Reading an interface: a minibinder against UPF0102 protein CWE09_08015

The target is UPF0102 protein CWE09_08015 from Aliidiomarina, shown here as a sequence that may be one domain of it. The binder is a 70-residue minibinder. Structures and outcomes alike are computed by models, not measured, so real binding may differ.

Target sequence: MNTRSTGTFYENKAESYLCRQGLTLVERNFRLSGGEIDLIMRDQEFWVFVEVKYRADSSTEHPLGQIRHTQLSRIKRSAKVYLYSKGLSEYLTPCRFDVVAITAYPADIIWLPNAF
Starting binder sequence: MPSLRDQMPLRRQIIERRLRNPAIPPERARRIRRELDEIERRLRRAGDDEAELARLRQAVVRLAAEARAR

A model of the two together, with the target as the first chain:
């Protein structure tokens, strides 16, 4: 399984998990030059932009510590472009940024709503 | 993209709308409103204190979840 296939597998697991929590999928893998959003979902009024992180084991590092500042900036920029493409104001549209961290051994899913 | 500080009025509006649901106990609604007032005060004082901002982000999410009927 190559890196792209592995990423898709964990993104699908995160999507399924969030759907069971009541969110609905809008779009996968929104891409633009300089950025990408793994999952775009809805939670009632909120547009939810999701970053999926994969870890082979349950290290002691907090999942947010695995996200570099430059990655956060790119995700936020991509969300702004996405909202604009839908004709939505970033200031009038309720939105949030979630992280889903998936650990393979032991299998675990950590959902951090409104993480950044 | 707007920070929590920028989005707080919108998030409060959403929570207040949810609190109009009569299935929500009045005492819970009053508590949630008091906690929202406190979050807004802390947010004004937080400046760039990232640890405090992270705590406030989580507090808002918790209150939004509590503003749902069971």
């Amino acid at each position: 399984m190559n890196t792209r296939s592995t990423g898709t597998f964990y993104e699908n697991k995160a999507e399924s998990y969030l759907c069971r929590q009541g969110l609905t999928l809008v779009e996968r893998n929104f891409r633009l030059s300089g950025g990408e959003i793994d999952l775009i979902m809805r939670d009632q009024e909120f547009w939810v932009f999701v970053e999926v992180k994969y870890r082979a084991d349950s290290s002691t590092e907090h999942p947010l510590g695995q996200i570099r500042h430059t990655q956060l900036s790119r995700i936020k920029r991509s969300a702004k472009v996405y909202l604009y493409s839908k004709g939505l104001s970033e200031y009038l549209t309720p939105c949030r940024f979630d992280v889903v961290a998936i650990t393979a051994y032991p299998a675990d899913i950590i959902w951090l709503p409104n993480a950044f | 993209m707007p920070s929590l500080r920028d989005q707080m009025p919108l998030r409060r509006q959403i929570i207040e709308r949810r609190l109009r649901n009569p299935a929500i106990p009045p005492e819970r609604a009053r508590r949630i409103r008091r906690e929202l007032d406190e979050i807004e005060r802390r947010l004004r004082r937080a400046g760039d204190d990232e640890a405090e901002l992270a705590r406030l982000r989580q507090a808002v999410v918790r209150l939004a979840a509590e503003a749902r009927a069971r």

The target's site combines a helix face (K76, A79, K80, L83), a strand edge with acidic neighbors (D43, Q44, E45, F46), a loop (E90 to P94) running into a strand (C95 to F97), and a tail (P113 to F116). On the binder, the N-terminal loop and helix 1 cover the first three, while helix 3 reaches the tail and D43. Each variant below is compared with the working design, the best one so far.

Problem: Could R18->H boost the avidity of the binder for the target?
Solution: Yes, it likely boosts binding, and H18 joins the working design. On helix 1, R18 hydrogen-bonds target Q44 and forms a salt bridge with target E45. H18 keeps the Q44 bond, exchanges the salt bridge for a hydrogen bond to E45, and also packs against E45. Histidine's flat, polar ring plausibly suits this spot because it can do both jobs.

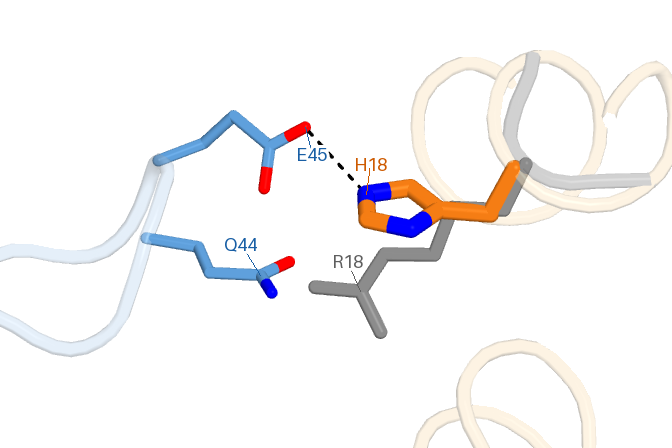
R18->H in close-up, with the old side chain in gray, the new one in orange and target residues Q44 and E45 in blue. In every panel, a dashed line is a polar contact in that particular model; the text follows the consensus of the predictions, so the two can differ.

Problem: Is binding better after M1->G plus R57->Q, or not?
Solution: Not. It's predicted to be far worse, so both mutations are dropped. In the N-terminal loop, M1 nestles among target K76, A79, K80, L83, E90 and F97. On helix 3, R57 packs against F116 and its backbone hydrogen-bonds N114. The model finds no credible bound arrangement for the variant, so there are no new contacts to read. Glycine has no side chain to fill M1's place, but the pair can't be untangled here.

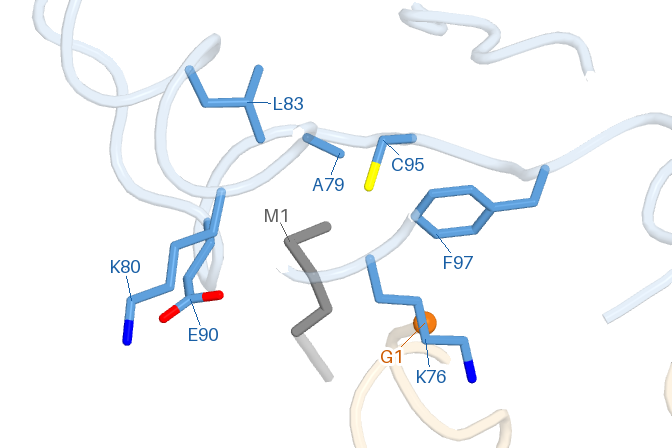
M1->G laid onto the earlier design's pose, near target residues K76, A79, K80, L83, E90, C95 and F97.

Problem: Evaluate the effect of M1->I with L10->P on the affinity of the binder for the target.
Solution: Predicted affinity decreases sharply, and the working design stays as it was. M1 has the greasy contacts just described, while L10, on helix 1, packs on target L92, T93 and P94. No reliable pose emerges for the variant. Proline tends to disrupt helices, which may be the larger problem, since isoleucine is still greasy; the pairing leaves that unproven.

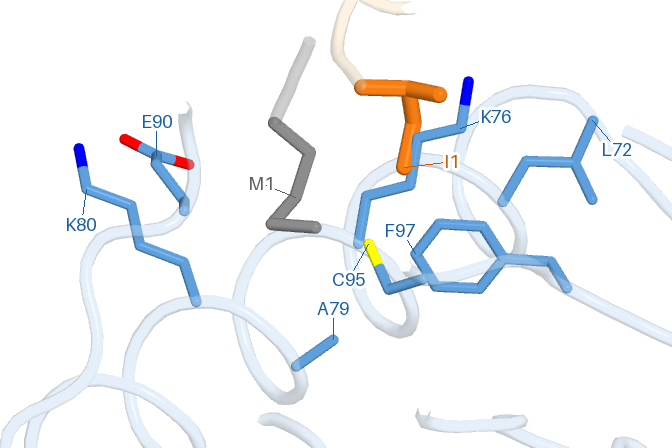
M1->I laid onto the earlier design's pose, near target residues L72, K76, A79, K80, E90, C95 and F97.

Problem: Are Q7->F and L10->Y together likely to be harmful to binding?
Solution: Yes, likely very harmful, and neither is kept. Both positions are on helix 1. Q7 makes only light contact with target E90, T93, P94 and C95, whereas L10 packs firmly on L92, T93 and P94. The model can't place the variant with confidence. Two bulky rings may be too much for this stretch of loop, though which one matters more is unknown.

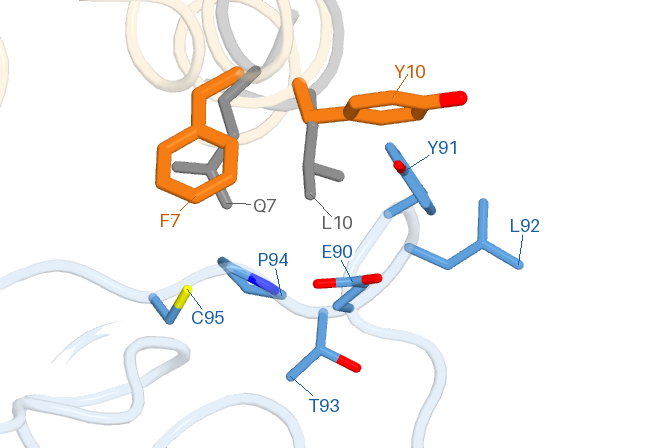
Q7->F and L10->Y laid onto the earlier design's pose, near target residues E90, Y91, L92, T93, P94 and C95.

Problem: Verdict on R11->Y combined with R57->S?
Solution: Detrimental, by a wide predicted margin; the working design is unchanged. On helix 1, R11 packs on target F46, and its side chain hydrogen-bonds N114 and the backbone of C95. R57 covers F116 and bonds N114 through its backbone. With both replaced, the bound pose is lost. Serine is too short to replace arginine's reach, a possible cause, but tyrosine may share the blame.

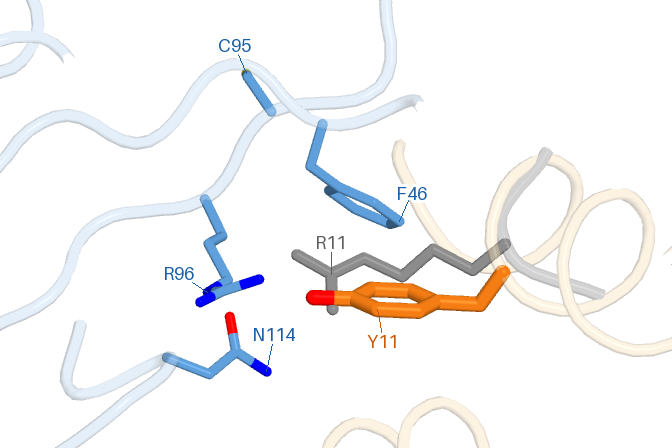
R11->Y laid onto the earlier design's pose, near target residues F46, C95, R96 and N114.

Problem: Could R17->A and R57->K boost the avidity of the binder for the target?
Solution: No, together they likely reduce binding greatly, and both are rejected. R17, on helix 1, forms a salt bridge with target E45; R57 plays its usual part at N114 and F116. The variant gives no dependable pose. Alanine can't pair with E45's charge, while lysine at least keeps the positive charge at 57, so the loss at 17 may weigh more. That remains a guess.

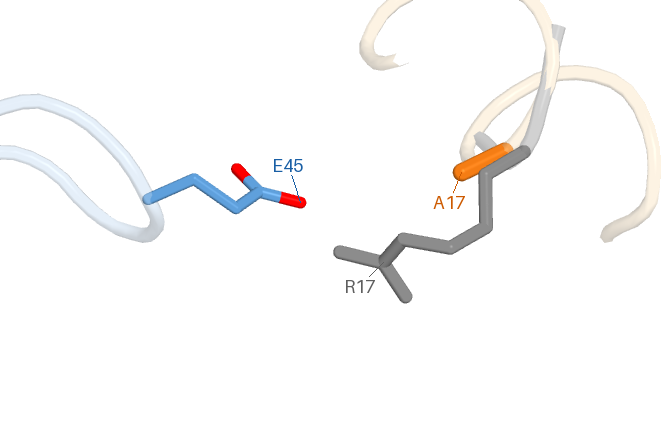
R17->A laid onto the earlier design's pose, near target residue E45.

Problem: Is binding better after R57->L and R68->Q, or not?
Solution: Not. It's much worse by prediction, and the working design stands. Both residues are on helix 3: R57 contacts target N114 and F116, and R68 forms a salt bridge with D43 while packing on Q44. The model loses the complex. Both replacements remove a positive charge, which would cost the D43 salt bridge at 68, but the two effects aren't separated here.

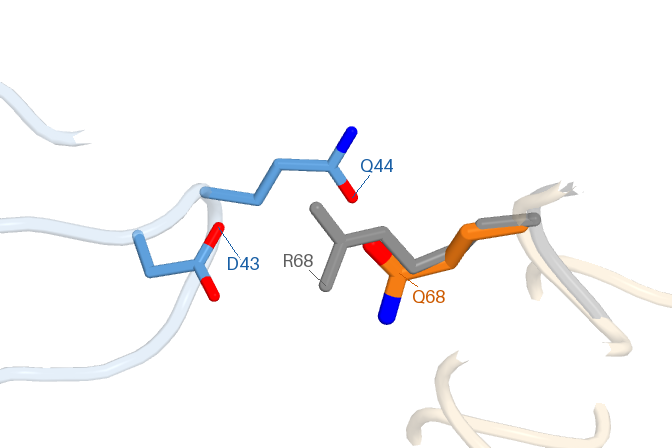
R68->Q laid onto the earlier design's pose, near target residues D43 and Q44.

Problem: Evaluate the effect of R17->P with R57->Y on the affinity of the binder for the target.
Solution: Predicted affinity falls steeply, so neither mutation is carried forward. R17 is the partner of target E45, and R57 packs on F116 with a backbone bond to N114. No trustworthy pose survives. Proline within helix 1 both removes the charge and risks bending the helix, a likely but unisolated cause.

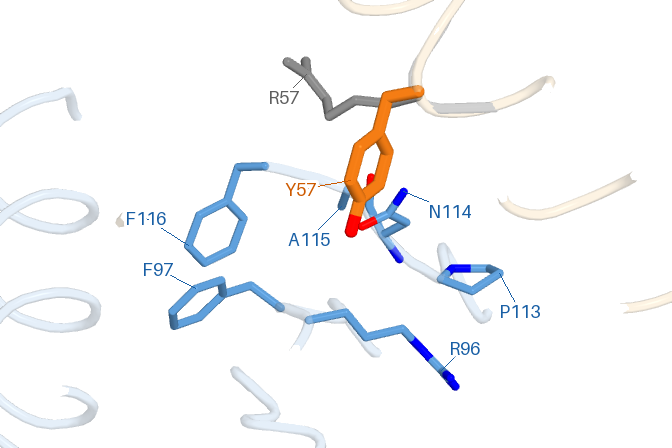
R57->Y laid onto the earlier design's pose, near target residues R96, F97, P113, N114, A115 and F116.

Problem: Are M1->D and R17->Y together likely to be harmful to binding?
Solution: Yes, likely very harmful, and the working design keeps M1 and R17. M1 sits in its greasy niche by target A79, L83 and F97, and R17 pairs with E45. The variant has no convincing bound form. Aspartate brings a charge to a largely greasy spot that also includes E90, an acid that would repel it; losing R17's charge may add to the damage.

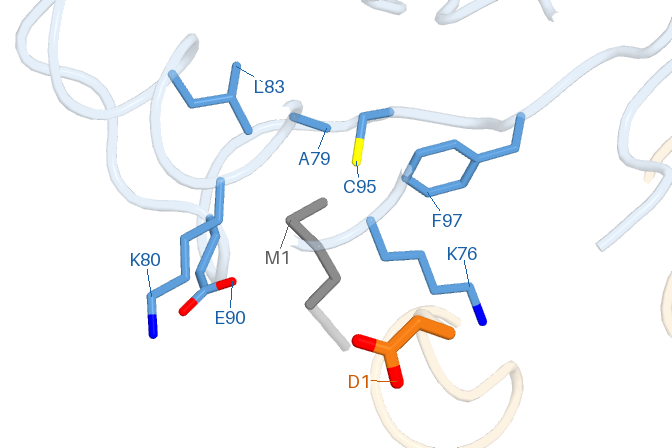
M1->D laid onto the earlier design's pose, near target residues K76, A79, K80, L83, E90, C95 and F97.

Problem: Verdict on R11->S with I14->V?
Solution: Detrimental, and heavily so in the prediction; both are discarded. R11 packs on target F46 and bonds N114 and the C95 backbone. One helical turn along, I14 packs on E45, F46 and P94. The model no longer settles on a pose. Valine is a mild change from isoleucine, so small, polar serine next to F46 is the likelier culprit.

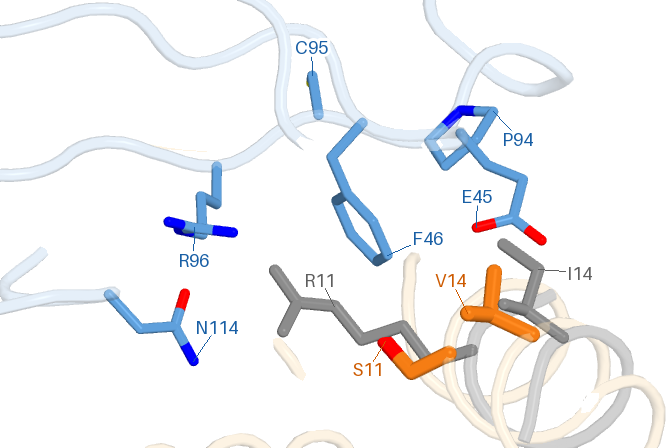
R11->S and I14->V laid onto the earlier design's pose, near target residues E45, F46, P94, C95, R96 and N114.

Problem: Could L10->R plus R57->S boost the avidity of the binder for the target?
Solution: No, the pair likely reduces binding by a large amount, and the working design holds. L10 packs on target L92, T93 and P94; R57 contacts N114 and F116. The complex can't be modelled with confidence. Arginine puts a charge where leucine makes greasy contact with L92 and P94, a plausible fault, though R57->S may be just as costly.

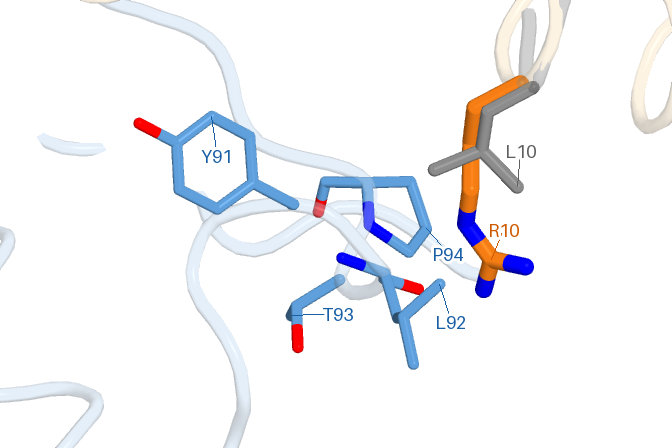
L10->R laid onto the earlier design's pose, near target residues Y91, L92, T93 and P94.

Problem: Is binding better after P2->T and R11->E, or not?
Solution: Not. It's far worse as predicted, and both mutations are left out. P2, in the N-terminal loop, packs on target E90 and Y91, while R11 works at F46, C95 and N114. No solid pose results. Glutamate reverses the charge at 11 and is a poor match for greasy F46, which may explain the drop; the share due to P2->T is unknown.

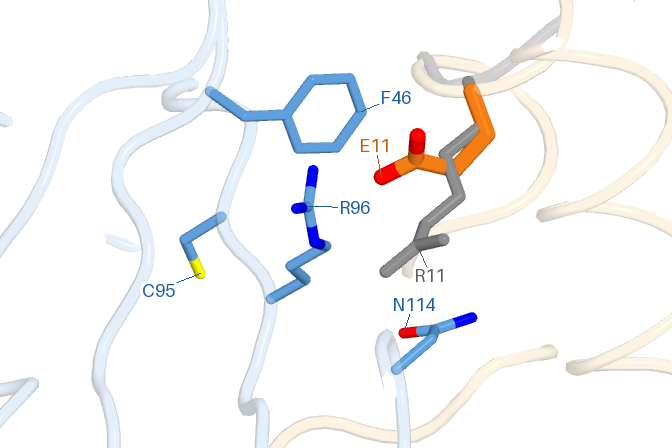
R11->E laid onto the earlier design's pose, near target residues F46, C95, R96 and N114.

Problem: Evaluate the effect of R57->L, on its own, on the affinity of the binder for the target.
Solution: Predicted affinity decreases greatly, so R57 stays. With nothing else changed, this loss belongs to position 57. R57 packs on target F116 and bonds N114 through its backbone, and the variant has no confident pose. Leucine is greasy enough for F116, so the cost probably lies in losing arginine's length and polarity beside N114.

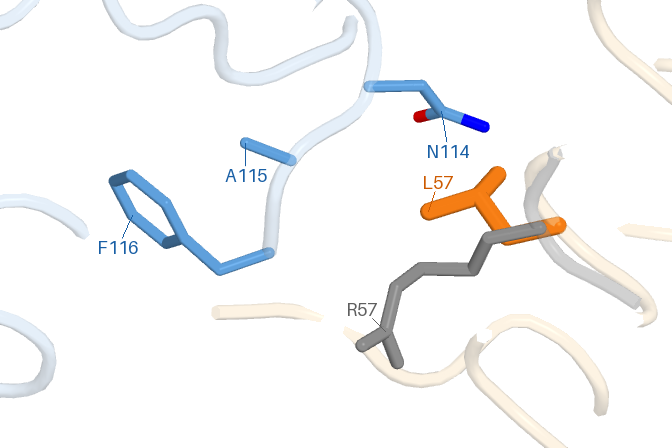
R57->L laid onto the earlier design's pose, near target residues N114, A115 and F116.

Problem: Is R11->W together with I14->V likely to be harmful to binding?
Solution: No, likely beneficial, and by a large margin; W11 and V14 both enter the working design. R11's hydrogen bonds to N114 and the C95 backbone disappear, but W11 packs on target F46, R96 and N114. V14 keeps I14's contacts with E45, F46 and P94. R57 now also packs on N114, and its side chain bonds the A115 backbone. The broad aromatic ring probably covers F46 better. Since V14 also accompanied the failed S11, the choice of residue at 11 separates the two results.

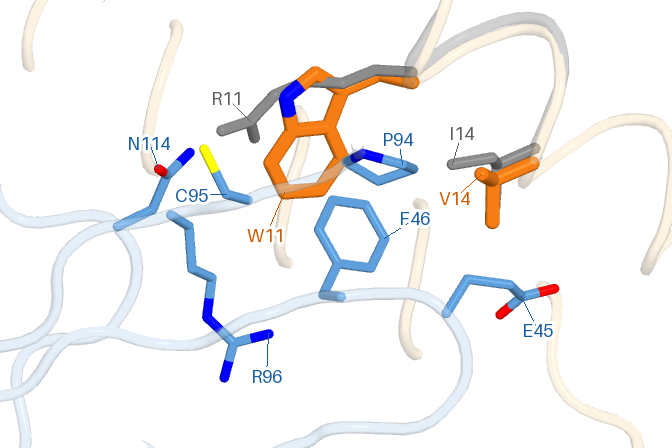
R11->W and I14->V in close-up, near target residues E45, F46, P94, C95, R96 and N114.

Problem: Verdict on M1->F with L4->F?
Solution: Beneficial, according to the prediction, and both are carried forward. F1 keeps M1's packing on target K76, A79, K80, L83, E90 and F97 and adds C95, while the backbone bond to E90 goes. F4, on helix 1, only grazes N114, where L4 had no steady contact. Q7 gains a bond to the C95 backbone; Q58 loses one to the N114 backbone. F1's larger aromatic surface is the likelier source of the gain, though the pair isn't split.

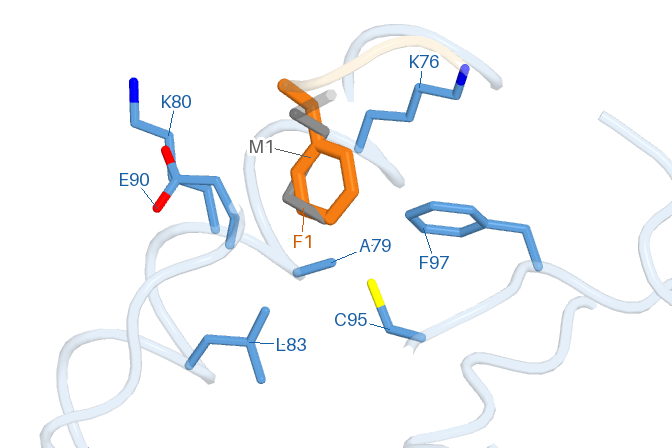
M1->F in close-up, near target residues K76, A79, K80, L83, E90, C95 and F97.

Problem: Could D6->E and L10->V boost the avidity of the binder for the target?
Solution: No, binding likely stays level, and the working design keeps D6 and L10. Both are on helix 1. E6 brushes target Y91, where D6 had no steady contact. L10 packs on L92 and T93; V10 packs on L92 and P94. Q7 loses its bonds to the backbones of E90 and C95, yet the prediction barely moves. Valine is also greasy, which may be enough here.

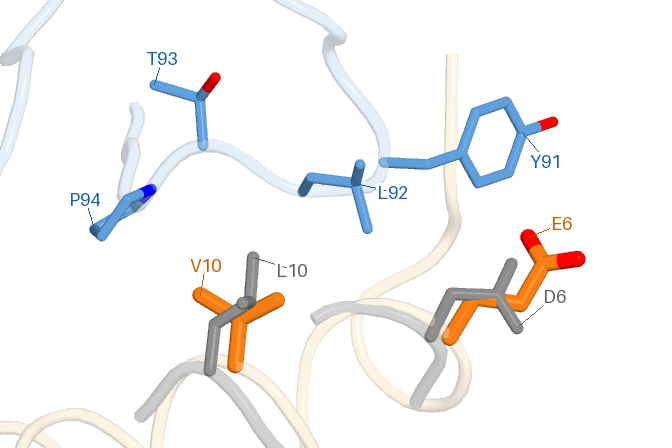
L10->V and D6->E in close-up, near target residues Y91, L92, T93 and P94.

Problem: Is binding better after L10->K and V14->W, or not?
Solution: Not. It's far worse by prediction, and both are refused. L10 packs on target L92 and T93, and V14 on E45, F46 and P94. The bound pose dissolves. Lysine puts a charge on a greasy contact and tryptophan is much bulkier than valine; either could be responsible.

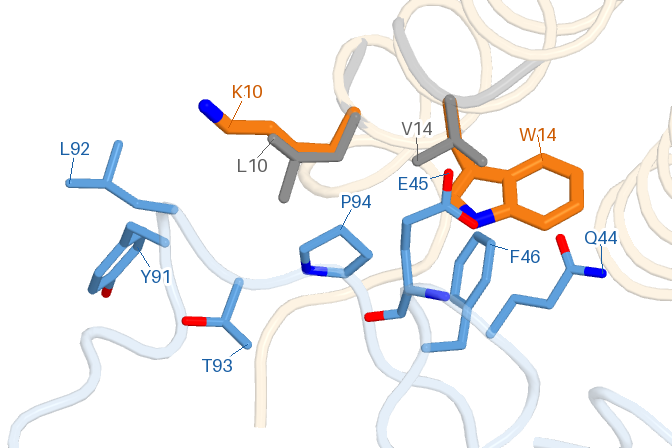
L10->K and V14->W laid onto the earlier design's pose, near target residues Q44, E45, F46, Y91, L92, T93 and P94.

Problem: Evaluate the effect of F1->M with R68->L on the affinity of the binder for the target.
Solution: Predicted affinity drops severely, so F1 and R68 remain. F1 fills the niche around target K76, L83 and F97; R68 has a salt bridge with D43 and both bonds and packs on Q44. The model offers no firm pose. Methionine served at position 1 in earlier working designs, so the loss of R68's charge is the stronger suspect, without proof.

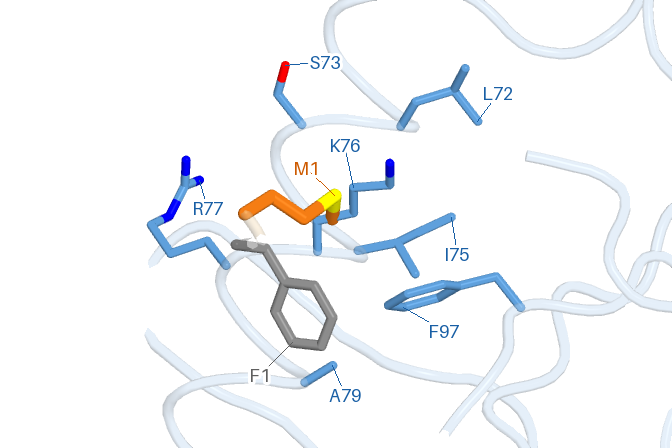
F1->M laid onto the earlier design's pose, near target residues L72, S73, I75, K76, R77, A79 and F97.

Problem: Is V61->M likely to be harmful to binding?
Solution: Yes, likely very harmful, and V61 is retained. On helix 3, V61 packs on target P113 and N114. This single mutation leaves no confident pose. Methionine is also greasy, so its greater length may be what fits badly, but the contacts don't settle the matter.

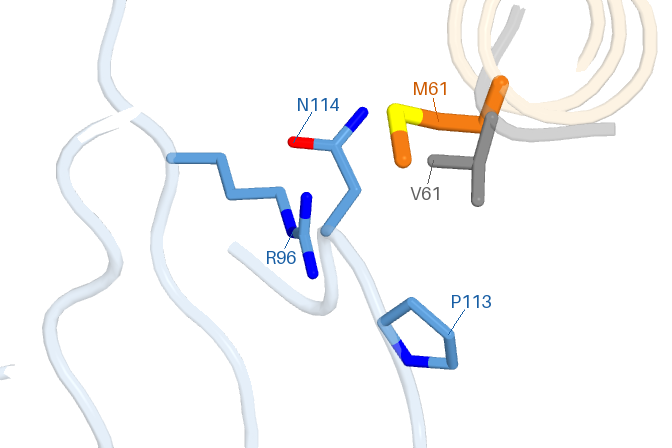
V61->M in close-up, near target residues R96, P113 and N114.

The best design overall is the one reached with M1->F and L4->F, which also carries R11->W, I14->V and R18->H. It is predicted to bind far better than the starting binder.
Final binder sequence: FPSFRDQMPLWRQVIERHLRNPAIPPERARRIRRELDEIERRLRRAGDDEAELARLRQAVVRLAAEARAR

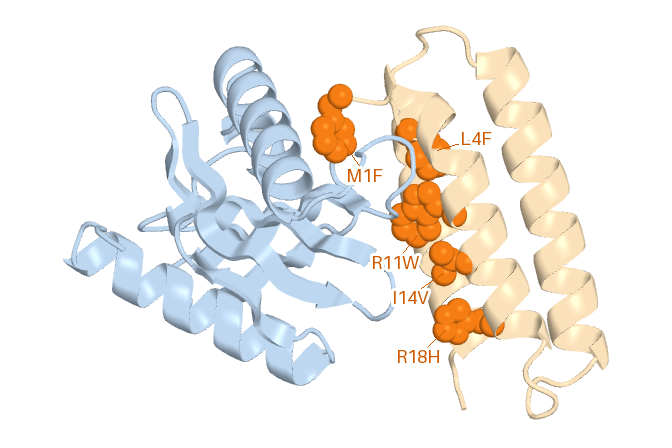
The whole final complex, with the target in pale blue, the binder in pale orange and the side chains that differ from the start as orange spheres.

What does this target want from a binder? The predictions favor a large greasy residue at position 1, where phenylalanine, introduced along with F4, looks better than methionine, to fill the niche between K76, L83 and F97. Position 10 wants a modest greasy side chain against L92: leucine and valine score alike, while proline, tyrosine, arginine and lysine all appear in failed pairs. Position 11 favors tryptophan over F46, together with valine at 14; serine, glutamate and tyrosine at 11 fail in company with other changes.

Charge matters along the acidic edge. The predictions favor arginine at 17 facing E45, histidine at 18 beside Q44 and E45, and arginine at 68 facing D43, although 17 and 68 were only tested in pairs. At the tail, arginine at 57 and valine at 61 look hard to replace, since R57->L and V61->M each fail alone. The things to avoid are charges on the greasy contacts, prolines inside helix 1, and trading away R57 or V61.